# Fitting a minibinder to a RelE/ParE family toxin

The binder covers a surface formed by the target's N-terminal strand and the helices that follow it, a mix of charged, polar and hydrophobic side chains. The target is a type II toxin-antitoxin system RelE/ParE family toxin from the Telluria group.

Target sequence: MVRWSLAAAKLLAQTLEHIDTQDPGTALIIMQRVQSALDLIVLHPALGTPTTRPGIRWFAIPKTGHLIEYRAGKTGITVTRWARQARRRKG

The starting binder, with 94 residues: MSKVEIQVFAHVDGNKLLVLIIVNGEISLEKLEELLFKILDKVKEEFEEEMKELGISSGKVKVFVPTKVKNTDKIAKKIKEKFGFKARFFPSNQ

This is the structural model for those sequences.
């Protein structure tokens, strides 16, 4: 099961509305990619990269320009952050 | 037996009310419609005064709905007619 924190949900809703206003087809594609990533993370909670905060991992969602941070629990995961993926400055 | 779990997030963003509703679990189309109407009744009541004060007349609803639920377009049309909110449905795998 996947739950969302208030902070992550607000940012997701803002992102979706912005994209949906400009390109409704892209909003659907992005959410399909988000759902696919969440399915993988539910099955493999250690898939994301650890952060400095205990129990929090991050995962860049392919082809969306966004990442999530999440905490894995006994019955599923909680998405704690939704953010635009930072560009690499080195390399 | 699995239960339906719902998260509802609503806030004013600029000149719109944004509502995100996440539906997890199994639900029929008829029960989904009933649930969403109850949720949106409460959201509209809760935000009515703030929307009036800020001159906001539009709301946008995003609904994450289990992929087994089909034909949500009819619900979106009814939501627009009753609440004046534009609803989009996004399939969810759980």

All structures and binding effects here are computed predictions, not experimental measurements. Each variant is built from the best design so far, the incumbent, and replaces it only after a predicted gain. Swaps always refer to binder residues.

## 1. p.Leu18His

Q: Leu18, on the binder's second strand, rests against target Gln14 and Glu17. What does histidine do here?

A: It brings a large predicted loss. His18 holds no lasting contact, the binder shifts, and binder His11 loses target Lys10 and Gln14. Leucine probably suits the hydrocarbon stems of its polar partners better than a polar ring does.

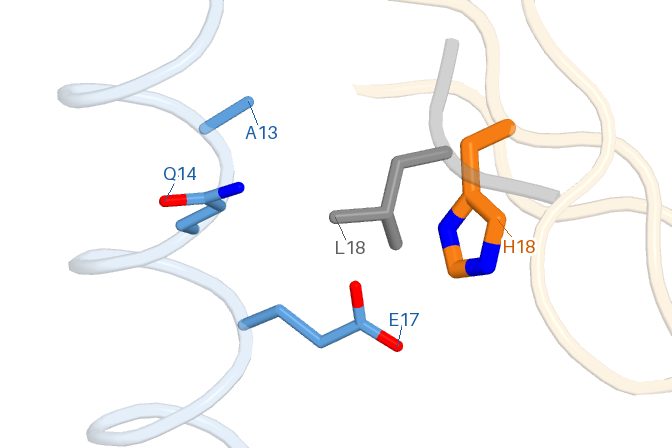
p.Leu18His beside target Ala13, Gln14 and Glu17, with the old side chain gray, the new one orange and target residues blue. These views use one predicted model apiece and draw its polar contacts as dashes; the description keeps to bonds found in a majority of the models.

## 2. p.Asp13Ala + p.Lys62Arg + p.Ser92Tyr

Q: Binder Asp13 touches target Gln14, Lys62 forms salt bridges with target Glu17 and Asp20, and Ser92 hydrogen-bonds to target Gln35. What if all three change?

A: The modelled interaction gets much weaker, and no reliable binding arrangement emerges. No single swap can be blamed.

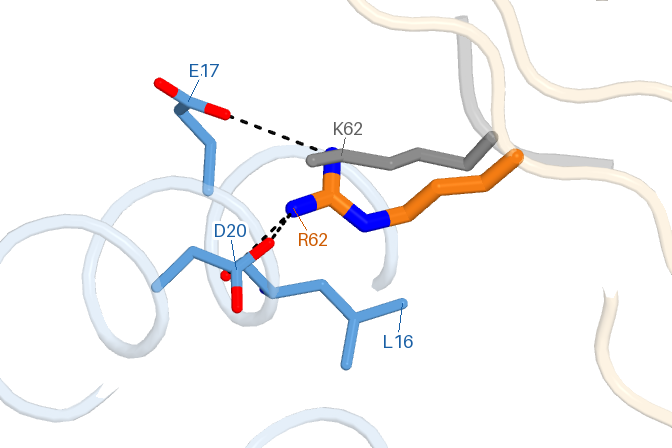
p.Lys62Arg near target Leu16, Glu17 and Asp20.

## 3. p.Asn93Val

Q: Asn93, in the binder's C-terminal tail, hydrogen-bonds to target Asp39. How does valine compare?

A: The result is a predicted loss. Val93 leans on target Gln32 instead. Its side chain cannot donate a hydrogen bond, which likely explains the cost.

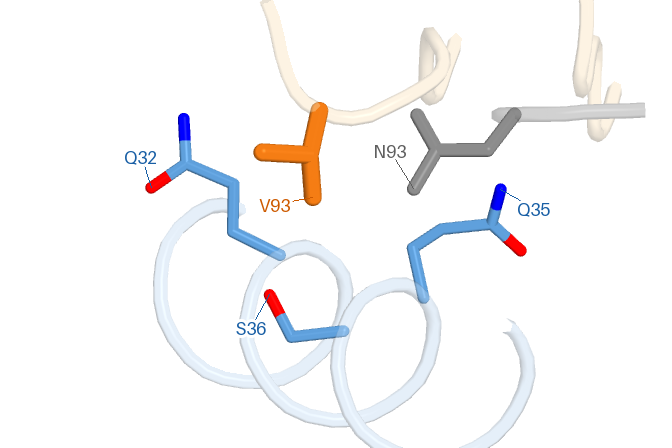
p.Asn93Val with target Gln32, Gln35 and Ser36, the old binder overlaid on the new pose.

## 4. p.Gln7Tyr

Q: Gln7, on the binder's first strand, lies against target Arg3 and hydrogen-bonds to the backbone of Trp4. What happens with tyrosine?

A: A large predicted loss follows, with the binder's placement left uncertain. A rigid ring probably cannot reproduce the amide's backbone bond.

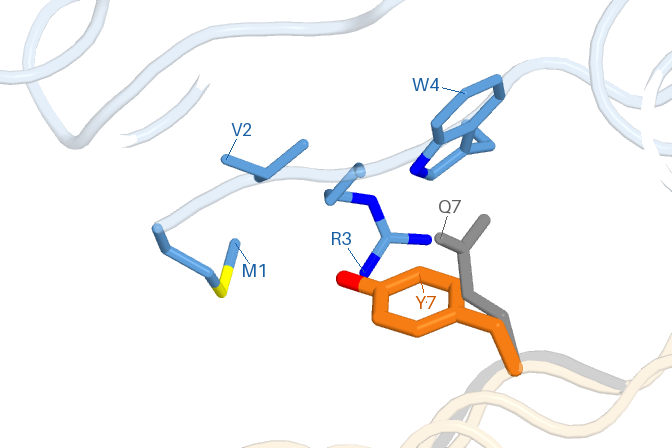
p.Gln7Tyr near target Met1, Val2, Arg3 and Trp4, overlaid on the earlier pose.

## 5. p.Leu20Ala

Q: Leu20, on the binder's second strand, meets target Ala9. What does shortening it do?

A: The modelled interaction becomes far weaker, and no dependable pose remains. Two facing methyl groups may leave a gap that leucine fills.

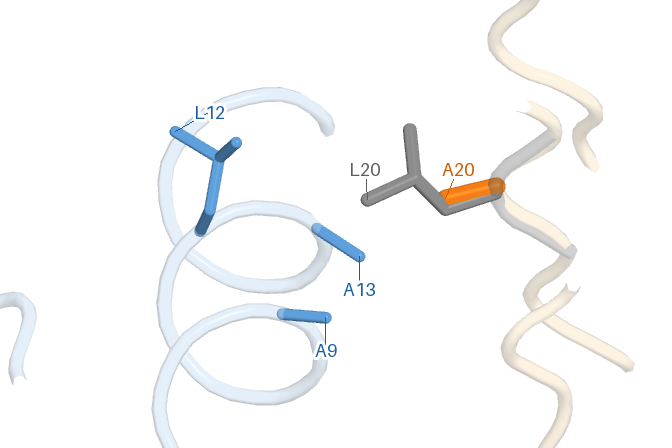
p.Leu20Ala near target Ala9, Leu12 and Ala13, overlaid on the earlier pose.

## 6. p.Glu5Met + p.Gln7Lys + p.Phe64Gln

Q: Binder Glu5 touches target Met1 and pairs with Arg3. Binder Gln7 bonds to target Trp4's backbone, and binder Phe64 covers target Leu12, Leu16 and Met31. How does this triple fare?

A: It gives a large predicted loss and no trustworthy pose. Lost charge pairing, lysine beside target Arg3 and reduced hydrophobic cover could each contribute.

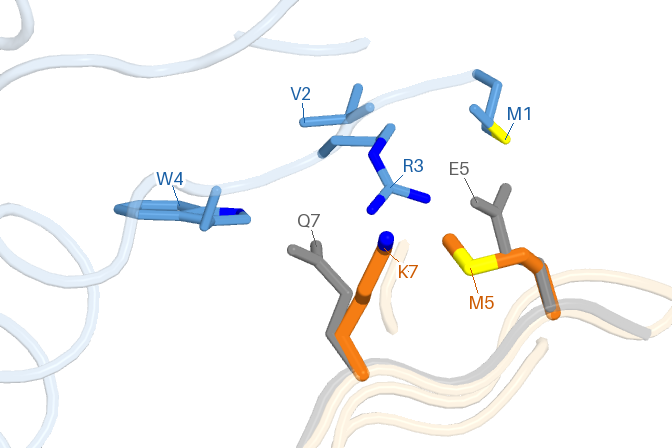
p.Glu5Met + p.Gln7Lys near target Met1, Val2, Arg3 and Trp4, overlaid on the earlier pose.

## 7. p.Ile22Met + p.Lys60Arg + p.Pro91Arg

Q: Binder Ile22 sits against target Trp4, Lys60 pairs with target Glu17, and Pro91 grazes target Gln35. What do these swaps change?

A: Predicted binding stays about level. Each new residue keeps its predecessor's partner, and the retained hydrophobicity at 22 and charge at 60 plausibly explain why.

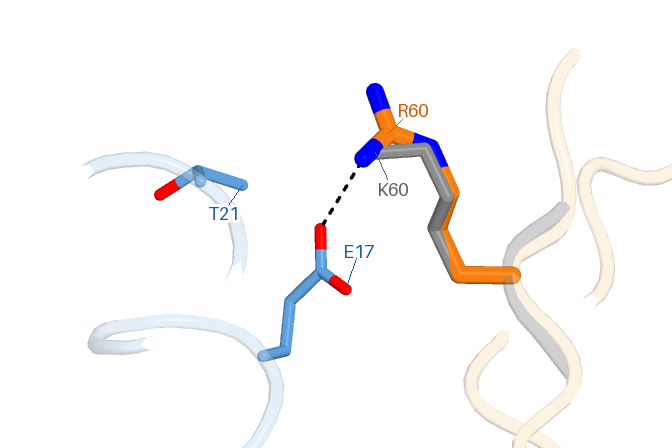
p.Lys60Arg near target Glu17 and Thr21.

## 8. p.Phe90Trp

Q: Phe90, on the binder's fourth strand, covers target Ala27, Leu28 and Met31. What about a larger ring?

A: The predicted loss is large. Trp90 keeps those partners, but elsewhere binder Phe9 loses target Trp4, and polar links to target Gln14 and Asp20 break. The extra bulk may disturb how the whole sheet sits.

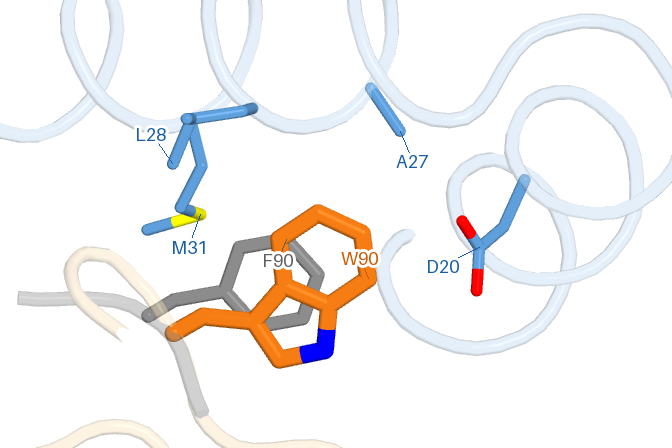
p.Phe90Trp with target Asp20, Ala27, Leu28 and Met31.

## 9. p.Glu5Asp

Q: Glu5, on the binder's first strand, touches target Met1 and forms a salt bridge with Arg3. How does a shorter acid do?

A: The modelled interaction gets stronger, making this variant the incumbent. Asp5 keeps both partners, and binder Leu20 now reaches target Ala13. These contacts do not clearly explain the gain.

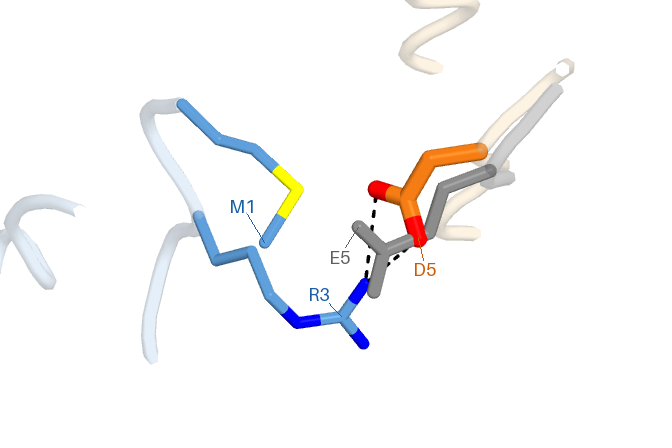
p.Glu5Asp beside target Met1 and Arg3.

## 10. p.Lys62Ala

Q: Lys62, on the binder's third strand, pairs with target Glu17 and Asp20. What follows from removing its charge?

A: There is little predicted change. Ala62 only brushes target Leu16, while binder Lys60 picks up Asp20. Nearby positive residues may make this charge redundant.

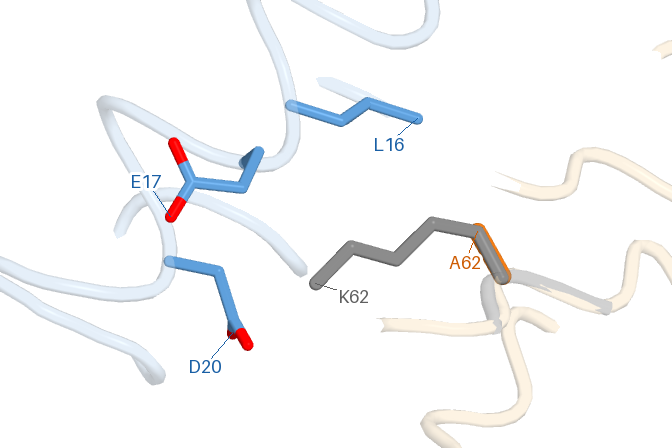
p.Lys62Ala near target Leu16, Glu17 and Asp20.

## 11. p.His11Gln

Q: His11, on the binder's first strand, touches target Lys10 and hydrogen-bonds to Gln14. How does glutamine compare?

A: A predicted gain makes this the new incumbent. Gln11 keeps both contacts and adds a hydrogen bond to target Lys10's backbone, while binder Leu18 gains target Ala13. Either addition may help.

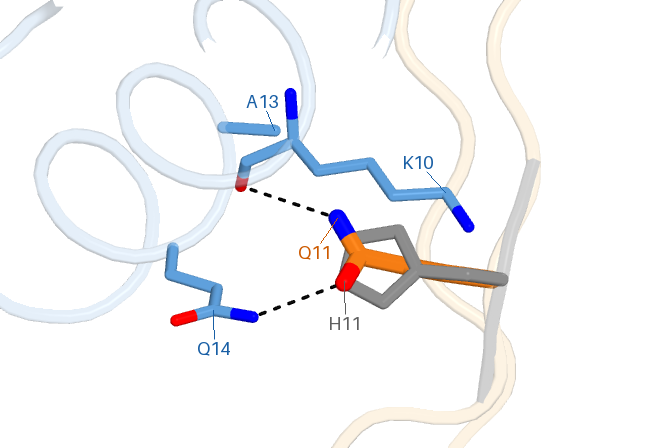
p.His11Gln with target Lys10, Ala13 and Gln14.

## 12. p.Phe64Leu

Q: Phe64, on the binder's third strand, covers target Leu12, Leu16 and Met31. What does leucine do?

A: The modelled interaction is essentially unchanged. Leu64 keeps only Met31, and binder Asn93 adds a backbone hydrogen bond to target Gln35. A smaller hydrophobic group seems sufficient.

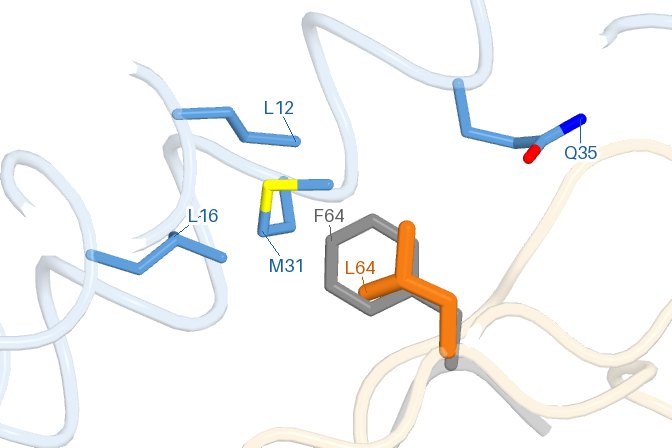
p.Phe64Leu with target Leu12, Leu16, Met31 and Gln35.

## 13. p.Gln11His + p.Ser58Glu + p.Pro66Leu

Q: Binder Gln11 bonds to target Lys10 and Gln14. Binder Ser58, in a loop, and Pro66, on the third strand, have no stable target partners. What is the combined effect?

A: The modelled interaction strengthens, and the new incumbent carries all three swaps. His11 gives up the backbone bond, Glu58 stays out of contact, and Leu66 reaches target Met31. Binder Lys60 lets go of target Glu17. Leucine's added hydrophobic contact is a plausible cause, but no variant isolates it.

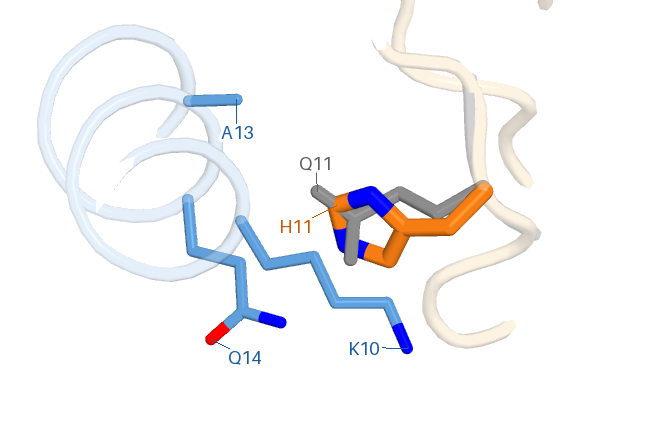
p.Gln11His with target Lys10, Ala13 and Gln14.

## 14. p.Gln7Thr

Q: Binder Gln7 now lies against target Arg3 and Trp4, still bonding to the latter's backbone. How does a small polar residue fare?

A: The variant shows a large predicted loss. Thr7 merely skims target Trp4 and Leu6, and binder Phe9 slides from target Trp4, Ser5 and Leu6 toward Lys10 and Ala13. With tyrosine also costly, glutamine's particular reach and amide appear to matter.

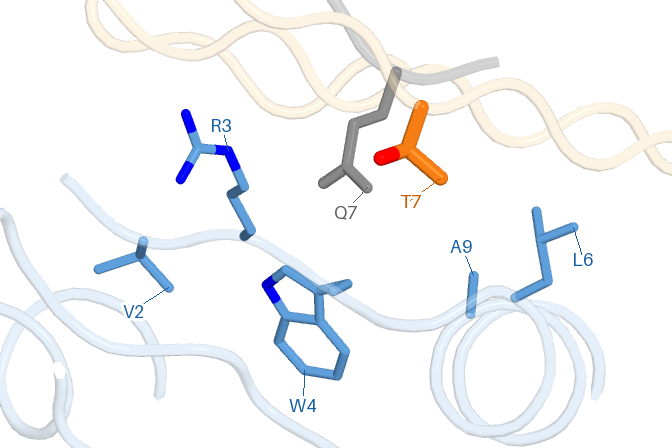
p.Gln7Thr with target Val2, Arg3, Trp4, Leu6 and Ala9.

## 15. p.Arg88Lys

Q: Arg88, on the binder's fourth strand, lies against target Asp20, pairs with its charge and bonds to Pro24's backbone. What changes with lysine?

A: Predicted binding holds steady. Lys88 packs less but keeps both polar links, so either long, positive side chain seems to serve.

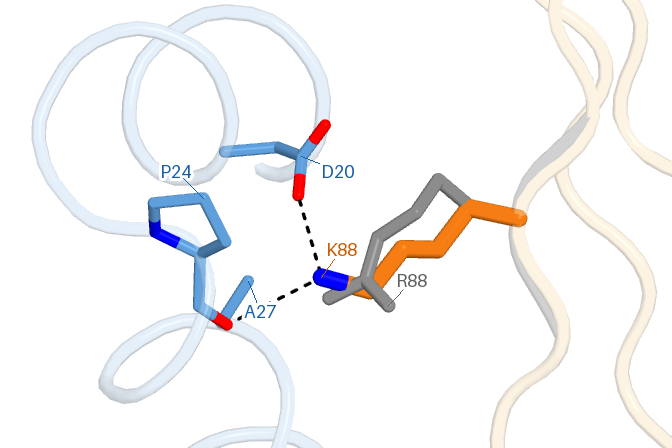
p.Arg88Lys with target Asp20, Pro24 and Ala27.

## 16. p.Asp5Glu

Q: Binder Asp5 touches target Met1 and pairs with Arg3. What does restoring glutamate do?

A: The prediction hardly moves, so Asp5 stays. Glu5 makes the same contacts. Aspartate's earlier advantage may depend on the surrounding sequence.

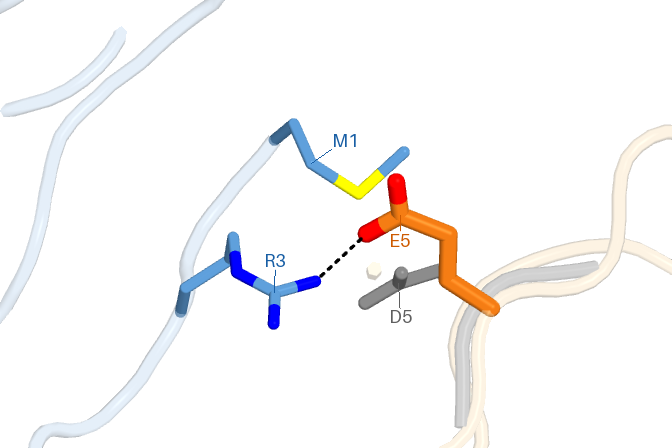
p.Asp5Glu beside target Met1 and Arg3.

## 17. p.Lys62Glu

Q: Binder Lys62 now pairs only with target Glu17. What happens when its charge is reversed?

A: No clear predicted gain or loss results. Glu62 sits near the like charges of target Glu17 and Asp20, while binder Lys68 replaces Asn93 as a partner for target Asp39. As with alanine, position 62 appears to contribute little, perhaps because water screens the charges.

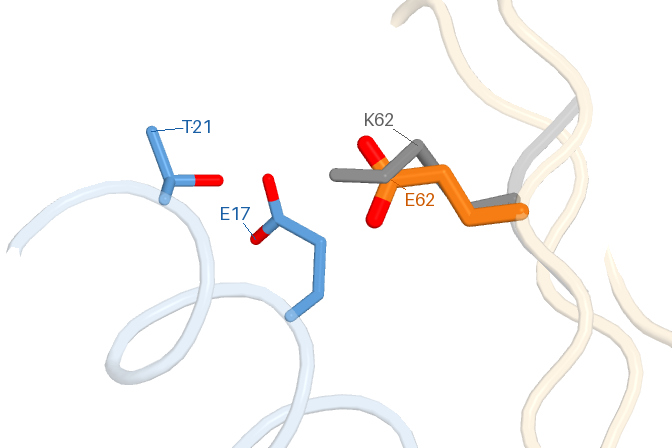
p.Lys62Glu near target Glu17 and Thr21.

## What this target wants

The best design is variant 13, which differs from the start by p.Glu5Asp + p.Ser58Glu + p.Pro66Leu. It shows a large predicted gain over the start and a confidently modelled interface.

Final sequence: MSKVDIQVFAHVDGNKLLVLIIVNGEISLEKLEELLFKILDKVKEEFEEEMKELGISEGKVKVFVLTKVKNTDKIAKKIKEKFGFKARFFPSNQ

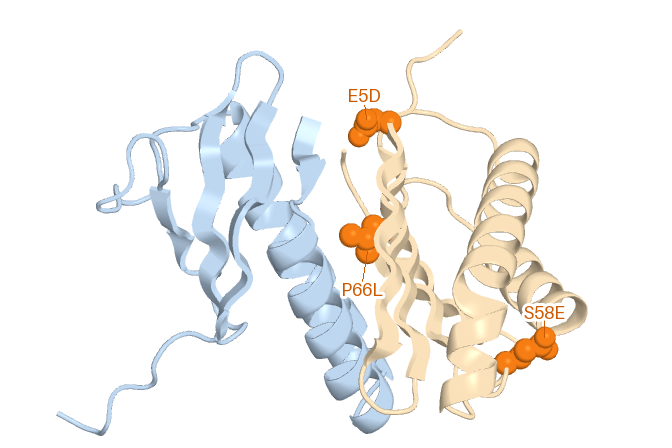
The final complex, with the target pale blue, the binder pale orange and side chains that differ from the start as orange spheres.

Along the target's N-terminal strand, the predictions favor glutamine at binder position 7, bonding to target Trp4's backbone, and an acid at 5 facing target Arg3. Binder Phe9 also packs broadly here, though it is never swapped.

Against the helices, they favor leucines at binder positions 18 and 20, and phenylalanine at 90 over target Ala27, Leu28 and Met31. Position 64 accepts phenylalanine or leucine, and Leu66 is promising but untested alone. Among the binder's polar positions, 11 suits histidine or glutamine, 88 arginine or lysine, and 93 a hydrogen-bond donor for target Asp39. The charge at 62 looks dispensable.

The models argue against replacing binder Gln7, putting histidine at 18, shrinking Leu20, enlarging Phe90 or making position 93 nonpolar.